Substitutions in a nanobody modelled against the ribonuclease VapC

A helical glutamate on VapC, a bacterial ribonuclease, lay beneath the CDR2 loop of the starting nanobody, flanked by hydrophobic and basic side chains. All structures and binding changes described here were computed by a model, and none was measured.

Target sequence: MTSRAVFVDTGAWVALRYRRDSRHTTARTLLERLHTDGLGLVTTEWVLAETVTLLKARGAVDHAIALGEAMQSGQLGLFVESTPDRRRKAWQLFRRYRARAVGYVDCTSFAIMEELALRSYFGFDDDFAKAGFVAYG

Starting nanobody: EVQLVESGGGLVQPGGSLRLSCAASDYTSSIFIMGWYRQAPGKGREFVAAIGNLGTTRYADSVKGRFTISRDNSKNTVYLQMNSLRAEDTAVYYCAAMVRGYNEYDYWGQGTQVTVSS

Structure prediction before any mutation:
């Protein structure tokens, strides 16, 4: 079976786990729809790092720990780890985006999405759409 | 509907080079990934190379260092530069395009023959 999955970006994870995030209700509705549609989730080691750092900064360290453990166990879907080749490809993108406000984690996400042939993302960062990916929802 | 037209195949001696082209037509949206597959007689279709809209490339281990995929997004055309060709590279080469994602190619060309022979 060809895997059907959606890439989950930092903003979606934060919105799901930080109940005071203004997008919390929207994120939960979209996650419920993803499950109903039978779509798997994909996220990465870089998204983990960015997400738990932000949650801790917002005073939600217990949520950050729980989320990070769930990601790494595979409970939440495919967890993609960095490799030398993946770091190199992400860095090439980062250099290409030197004139744009596109962060390194976004570049890692773009590289992984192309590697895994995933065009759809669950997230709120317009840079994904500008890079040619399609927002779920 | 996307139509894919391959060109550039032919007969070449071992150690030689060929450049394949694949042009996409009849669509208005960007293609997410374009790639090349090949099929030798009596064998299954095998992955050769792919390139994403942002230039991320992938290669089969058997062709790394010898083949280079590139893409001209303004023309929706993908190229496969094949160097140091070997007899084992003999196959029909198919261009493929992925529009919807989910690791499934939506459109395929009719193929172009590459023959590497003394």
């Amino acid at each position: 079976m060809t895997s059907r999955a959606v890439f989950v970006d930092t903003g979606a994870w934060v919105a799901l786990r930080y109940r005071r995030d203004s997008r919390h209700t929207t994120a939960r509705t979209l996650l419920e729809r993803l499950h109903t549609d039978g779509l798997g989730l994909v996220t990465t080691e870089w998204v983990l790092a960015e997400t738990v750092t932000l949650l801790k900064a917002r005073g939600a360290v217990d949520h950050a720990i729980a989320l990070g453990e769930a990601m790494q166990s595979g409970q939440l879907g495919l967890f993609v780890e960095s490799t030398p080749d993946r770091r190199r490809k992400a860095w090439q993108l980062f250099r290409r985006y030197r004139a744009r406000a596109v962060g390194y984690v976004d570049c890692t996400s773009f590289a992984i999405m192309e590697e895994l042939a995933l065009r759809s993302y669950f997230g709120f960062d317009d840079d994904f759409a500008k890079a040619g990916f399609v927002a779920y929802g | 509907e996307v139509q894919l037209v391959e060109s550039g195949g032919g007969l070449v001696q071992p150690g030689g080079s060929l450049r394949l082209s694949c042009a996409a037509s009849d669509y208005t949206s960007s293609i997410f990934i374009m790639g090349w597959y090949r099929q030798a007689p009596g064998k299954g279709r095998e992955f050769v190379a792919a390139i994403g809209n942002l230039g991320t490339t992938r290669y089969a281990d058997s062709v790394k260092g010898r083949f280079t995929i590139s893409r001209d997004n303004s023309k929706n055309t993908v190229y496969l530069q094949m160097n140091s060709l070997r007899a084992e590279d003999t196959a029909v080469y198919y261009c493929a395009a992925m529009v919807r994602g989910y690791n499934e190619y939506d459109y395929w060309g009719q193929g172009t023959q590459v023959t590497v022979s003394s």

Residues are numbered sequentially along each chain, without an antibody numbering scheme. The glutamate was target Glu114, which formed hydrogen bonds with binder Asn53, Leu54 and Thr56. CDR1 rested on the target loop from Ala117 to Arg119, and CDR3 reached both that loop and target Arg4. Each step altered the incumbent, the best design up to that point.

The first step changed binder Arg58 to Lys and Tyr102 to Phe. Arg58 had rested against target Glu115, and Tyr102 against target Arg4. The pair yielded a binder predicted to grip the target more firmly, and it became the incumbent. Lys58 made no persistent contact, Phe102 stayed against Arg4, and binder Glu104 gained a salt bridge to that arginine. The new charge pair may have supplied the gain, but neither substitution could be credited alone.

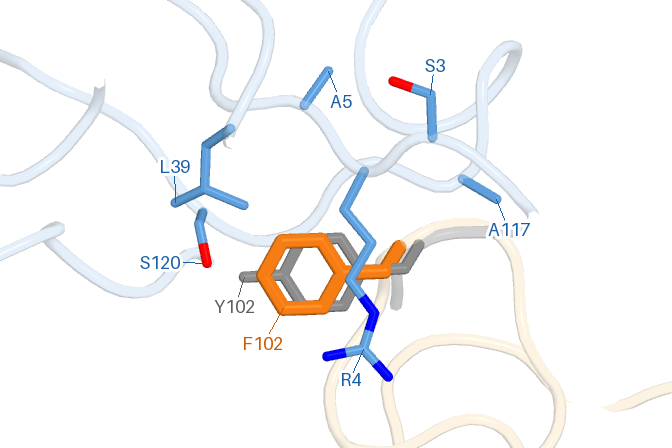
Tyr102 to Phe near target Arg4, Ala5 and Ala117, with the old side chain gray, the new one orange and target residues blue. In every panel, a dashed line is a polar contact in that particular model; the text goes by what most predictions agree on, which may be fewer bonds.

The next step changed Gly52 to Asn and Gly55 to Ala in CDR2. Both glycines had grazed target Glu114, and Gly55 also lay near target Lys89. In predicted binding, the variant was severely impaired, and it was discarded. The model could not place it reliably. Glycine permits close approach and unusual backbone angles, either of which this turn may have needed.

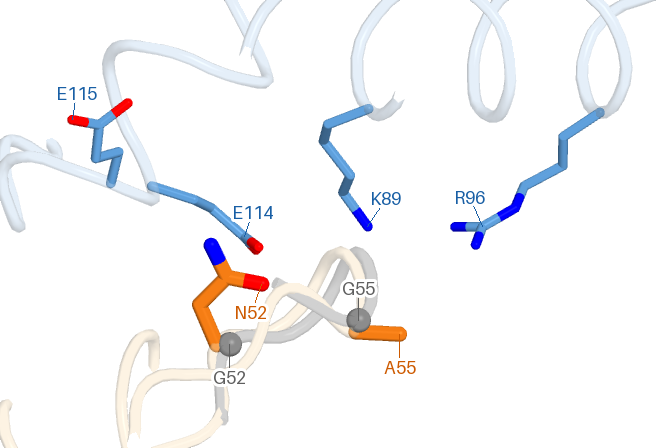
Gly52 to Asn and Gly55 to Ala, laid onto the incumbent's pose near target Lys89, Glu114 and Glu115.

Gly55 to Asp was then combined with Phe102 to Arg, replacing the glycine beside target Glu114 and the ring against target Arg4. With these introduced, the computed verdict was a large impairment, and the incumbent stood. No dependable binding geometry emerged. Each substitution would have put a charge near a like charge on the target, so either could have been responsible.

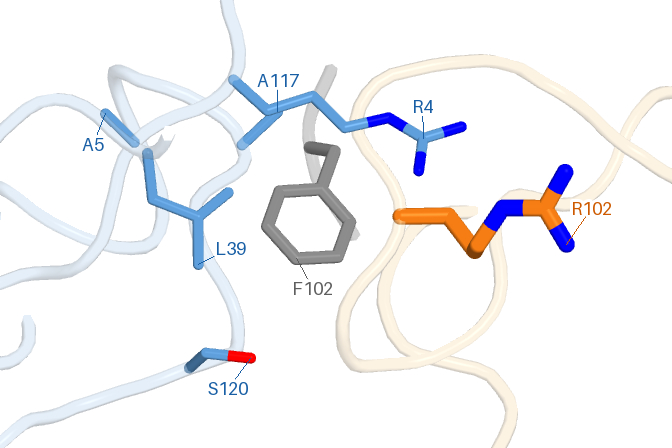
Phe102 to Arg, laid onto the incumbent's pose near target Arg4, Leu39 and Ala117.

Phe32 to Gln in CDR1 was paired with Arg100 to Asp in CDR3. Phe32 had nestled among target Glu114, Ala117, Leu118, Arg119 and Phe133, while Arg100 had sat near the like charge of target Arg4. The resulting binder was predicted to hold the target far less firmly and was set aside. Its placement was uncertain. Any relief of repulsion by Asp100 was possibly outweighed by the loss of the ring from a largely nonpolar patch.

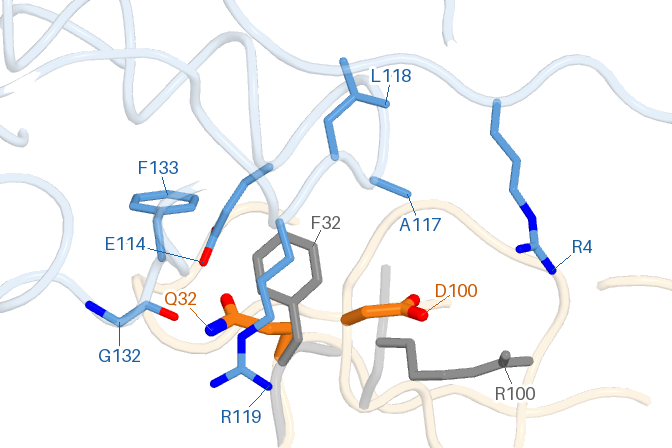
Phe32 to Gln and Arg100 to Asp, laid onto the incumbent's pose near target Arg4, Leu118, Arg119 and Phe133.

Thr56 to Arg was tested alone. The threonine had lain against target Glu114 and hydrogen-bonded to it through both backbone and side chain. Modelled binding was greatly impaired, so Thr56 was retained. The variant had no well-defined position on the target. Although arginine can pair with glutamate, its long side chain probably could not reproduce the close fit of the short hydroxyl-bearing one.

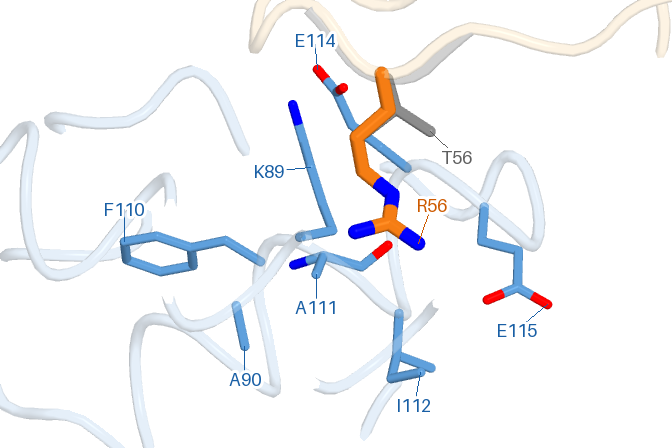
Thr56 to Arg, laid onto the incumbent's pose near target Lys89, Glu114 and Glu115.

The following step changed Leu54 to Phe and Phe102 to Leu. Leu54 had contacted target Phe110, Glu114 and Phe133, its backbone bonding to target Lys89, Arg96 and Glu114, and Phe102 had covered target Arg4. The predicted verdict was a large impairment, and neither was kept. Phe54 additionally reached target Leu93 but lost the bonds to Lys89 and Arg96, while Leu102 left Arg4 and only brushed target Ser3. Binder Lys58 gained a bond to the target Glu115 backbone, and binder Asn103 met Ser3. These gains apparently did not offset a displaced CDR2 backbone, the missing ring at 102, or both.

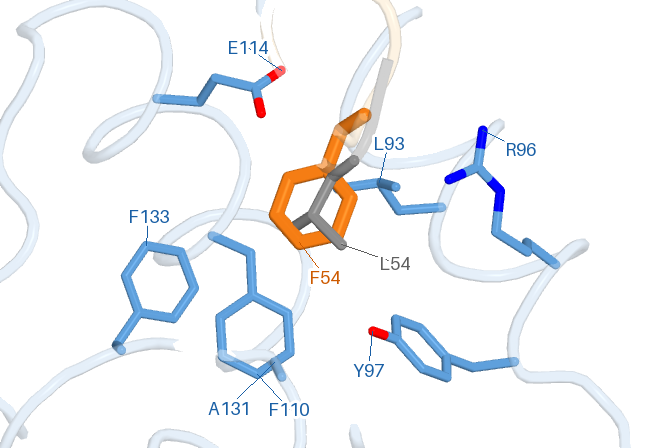
Leu54 to Phe among target Leu93, Arg96, Phe110, Glu114 and Phe133.

Phe32 to Ile, on its own, replaced the ring lying between target Glu114, the Ala117 to Arg119 loop and Phe133. This yielded a binder with a far weaker predicted grip than the incumbent, which remained. No trustworthy arrangement was found. Isoleucine is also hydrophobic, which suggested that the patch needed the size or flat shape of phenylalanine as well.

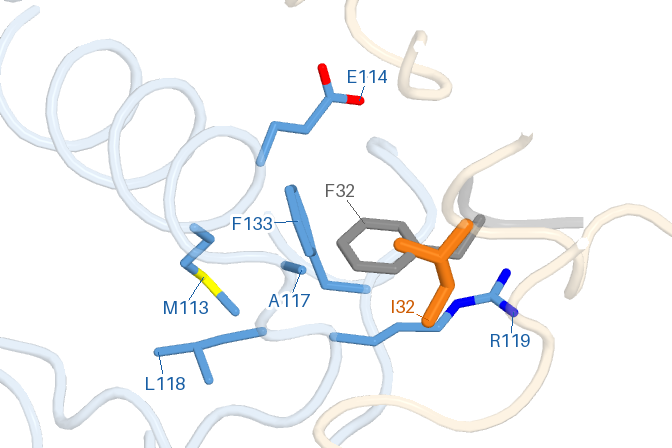
Phe32 to Ile, laid onto the incumbent's pose near target Ala117, Leu118, Arg119 and Phe133.

Ile33 to Leu was made together with Phe102 back to Tyr. Ile33 had leaned on target Ala117, and Phe102 on target Arg4. In computed binding, the variant was heavily impaired, and it was dropped. Leu33 still met Ala117, and Tyr102 touched target Leu39 as well as Arg4, but binder Glu104 lost its salt bridge. That bridge had also been absent with Tyr102 at the start, so the hydroxyl may have disfavored it, although an effect of Leu33 could not be excluded.

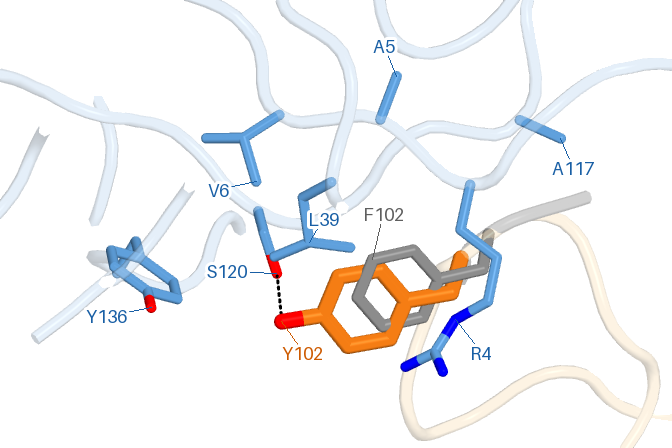
Phe102 to Tyr near target Arg4, Leu39 and Ala117.

Asn53 to Gly was combined with Met98 to Asp. The Asn53 backbone had bonded to target Glu114, and Met98 had rested on target Ala117. The modelled verdict was a large impairment, leaving the incumbent in place. Gly53 preserved the backbone bond, whereas Asp98 made no lasting contact. Loss of nonpolar cover over Ala117 was a plausible cause, as was a more flexible CDR2.

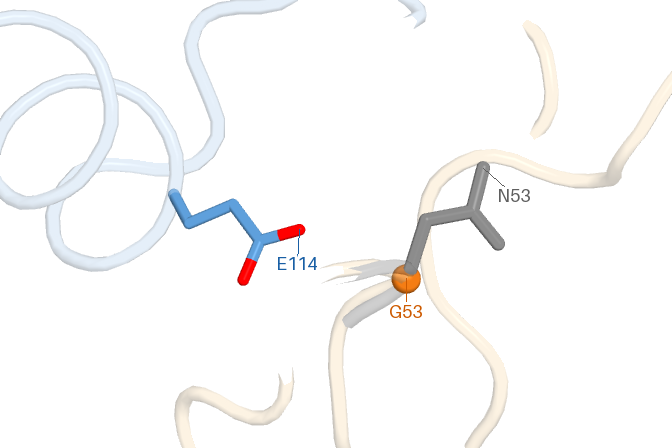
Asn53 to Gly beside target Glu114.

Ser30 to Gln altered a CDR1 residue that had hydrogen-bonded to target Arg119 through both backbone and side chain. The binder was predicted to grip much less firmly, and the serine stayed. Gln30 kept only the backbone bond, and the bridge from binder Glu104 to target Arg4 also disappeared. Glutamine was probably too long to stand in for the hydroxyl, but the local contacts did not explain the loss in CDR3.

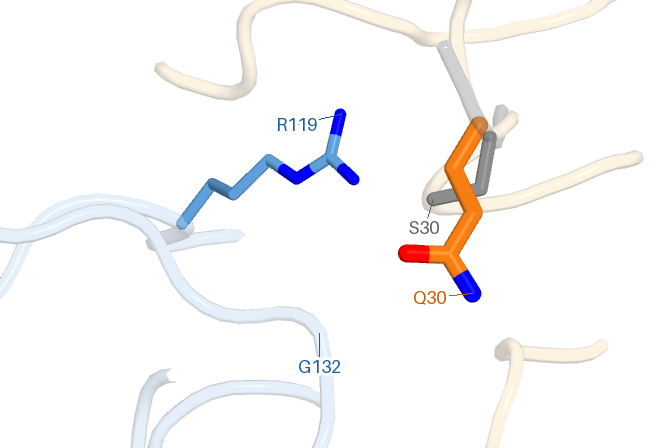
Ser30 to Gln near target Arg119 and Gly132.

Phe102 to Trp was then introduced alone, at the ring that lay against target Arg4. In predicted binding, this variant was improved, and it became the incumbent. Trp102 kept the Arg4 contact, added a hydrogen bond to the backbone of target Ala5, and formed a backbone-to-backbone bond with target Ala117. Binder Lys58 also bonded to the target Glu115 backbone. The indole probably suited this site because it offered a broad face to the arginine together with an NH donor that phenylalanine lacks.

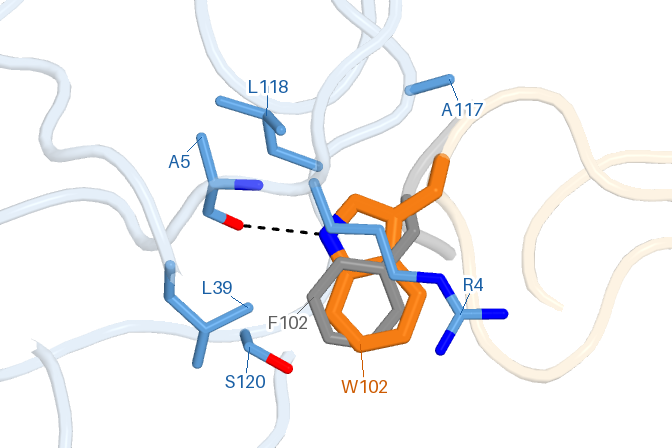
Phe102 to Trp near target Arg4, Ala5, Leu39 and Ala117.

Leu54 to Arg was made in the new incumbent, where the leucine sat among target Leu93, Phe110, Glu114 and Phe133 and its backbone bonded to target Lys89, Arg96 and Glu114. The computed verdict was a severe impairment, and Leu54 was kept. The model settled on no reliable complex. A long, charged side chain was presumably ill suited to a mostly hydrophobic pocket bordered by basic residues.

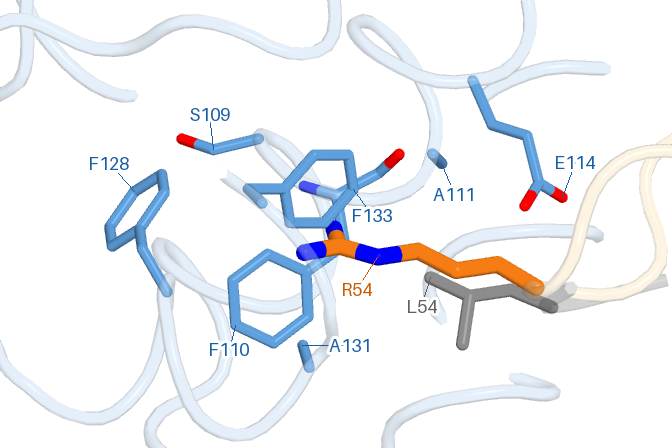
Leu54 to Arg, laid onto the incumbent's pose near target Phe110, Glu114 and Phe133.

Phe32 to Ser replaced the ring that now contacted target Ala117, Leu118, Arg119 and Phe133. It yielded a binder expected to hold the target far less firmly, and it was not adopted. The variant could not be positioned with confidence. A small polar side chain would likely have left most of this patch unfilled.

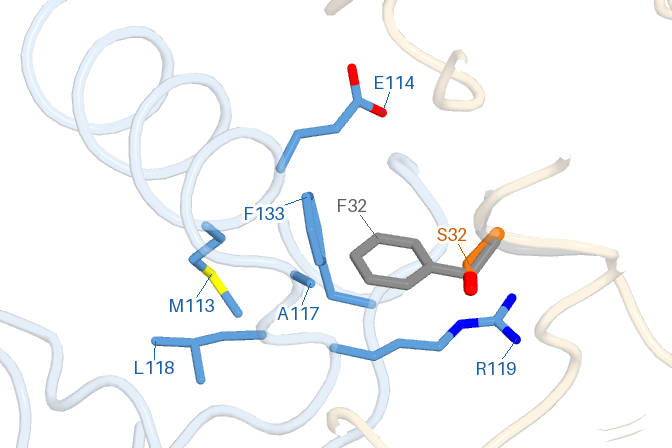
Phe32 to Ser, laid onto the incumbent's pose near target Ala117, Leu118, Arg119 and Phe133.

Phe32 to Tyr was paired with Gly55 to Pro. Phe32 occupied the same patch, and the Gly55 backbone now bonded to target Glu114. Predicted binding was greatly impaired, and the incumbent was unchanged. No credible placement was obtained. Proline lacks a backbone NH to donate and restricts the turn, while the tyrosine hydroxyl may have crowded the patch; their effects could not be separated.

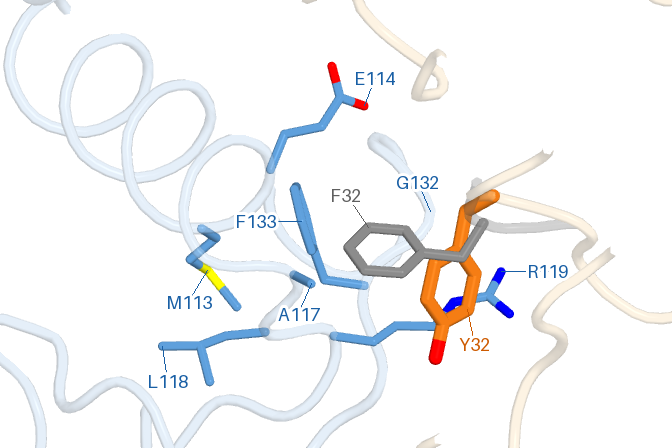
Phe32 to Tyr, laid onto the incumbent's pose near target Leu118, Arg119, Gly132 and Phe133.

Phe32 to Leu was tested singly at the ring's seat between the target Ala117 to Arg119 loop and Phe133. The modelled verdict was a large impairment, so Phe32 remained. The orientation of the binder was unresolved. As with isoleucine, an aliphatic side chain apparently could not match the reach and flat surface of the ring.

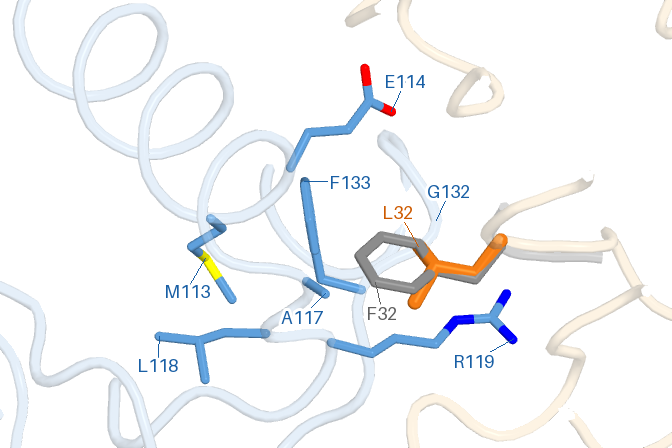
Phe32 to Leu, laid onto the incumbent's pose near target Ala117, Leu118, Arg119 and Phe133.

Trp102 to Tyr was combined with Glu104 to Pro. Trp102 had lain against target Arg4 and bonded to the backbones of target Ala5 and Ala117, and Glu104 had formed the salt bridge to Arg4. The pair yielded a binder predicted to grip far less firmly, and it was rejected. No convincing complex was produced. Removing both the indole and the acidic partner probably undermined the hold on Arg4, and proline may also have distorted CDR3.

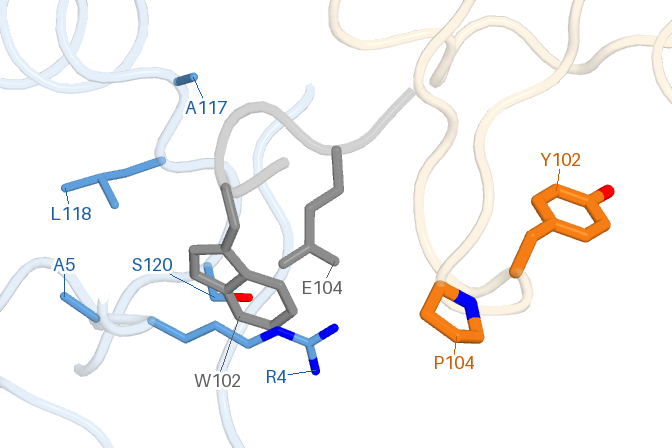
Trp102 to Tyr and Glu104 to Pro, laid onto the incumbent's pose near target Arg4, Ala5 and Ala117.

The best design overall differed from the start by Arg58 to Lys and Tyr102 to Trp, the latter reached by way of Phe. Its predicted binding was far better than that of the start, and its interface was modelled with confidence.

Final nanobody: EVQLVESGGGLVQPGGSLRLSCAASDYTSSIFIMGWYRQAPGKGREFVAAIGNLGTTKYADSVKGRFTISRDNSKNTVYLQMNSLRAEDTAVYYCAAMVRGWNEYDYWGQGTQVTVSS

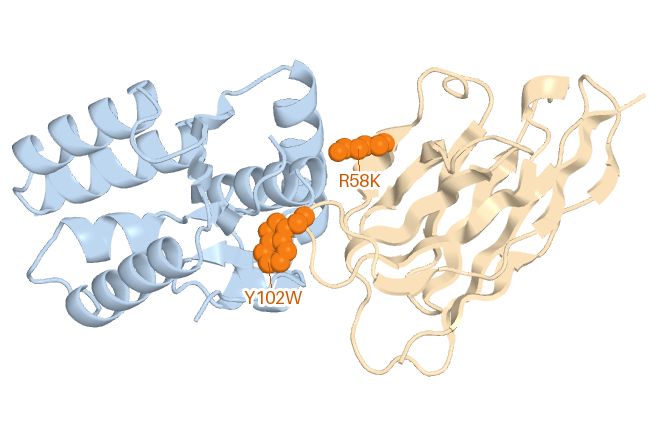
The whole final complex, with the target pale blue, the binder pale orange and side chains that differ from the start as orange spheres.

The predictions favored a binder anchored in three places. In CDR1, they favored Phe32 on the patch formed by target Ala117, Leu118, Arg119 and Phe133, with the short hydroxyl of Ser30 bonding to Arg119. In CDR2, they favored a compact turn presenting its backbone and the Thr56 hydroxyl to target Glu114, with Leu54 in the adjoining hydrophobic pocket. In CDR3, they favored Trp102 against target Arg4, bonding to the target Ala5 backbone, with acidic Glu104 paired to the same arginine. Support for glycines at binder positions 52 and 55, Ile33 and Met98 over target Ala117, Lys58 and Glu104 itself was less direct, because these were only changed in pairs.

The predictions disfavored aliphatic or small polar replacements for Phe32, a longer side chain at binder position 30, and arginine at 54 or 56. Paired substitutions also argued, less conclusively, against proline in the contact loops and against new like charges beside target Glu114 or Arg4.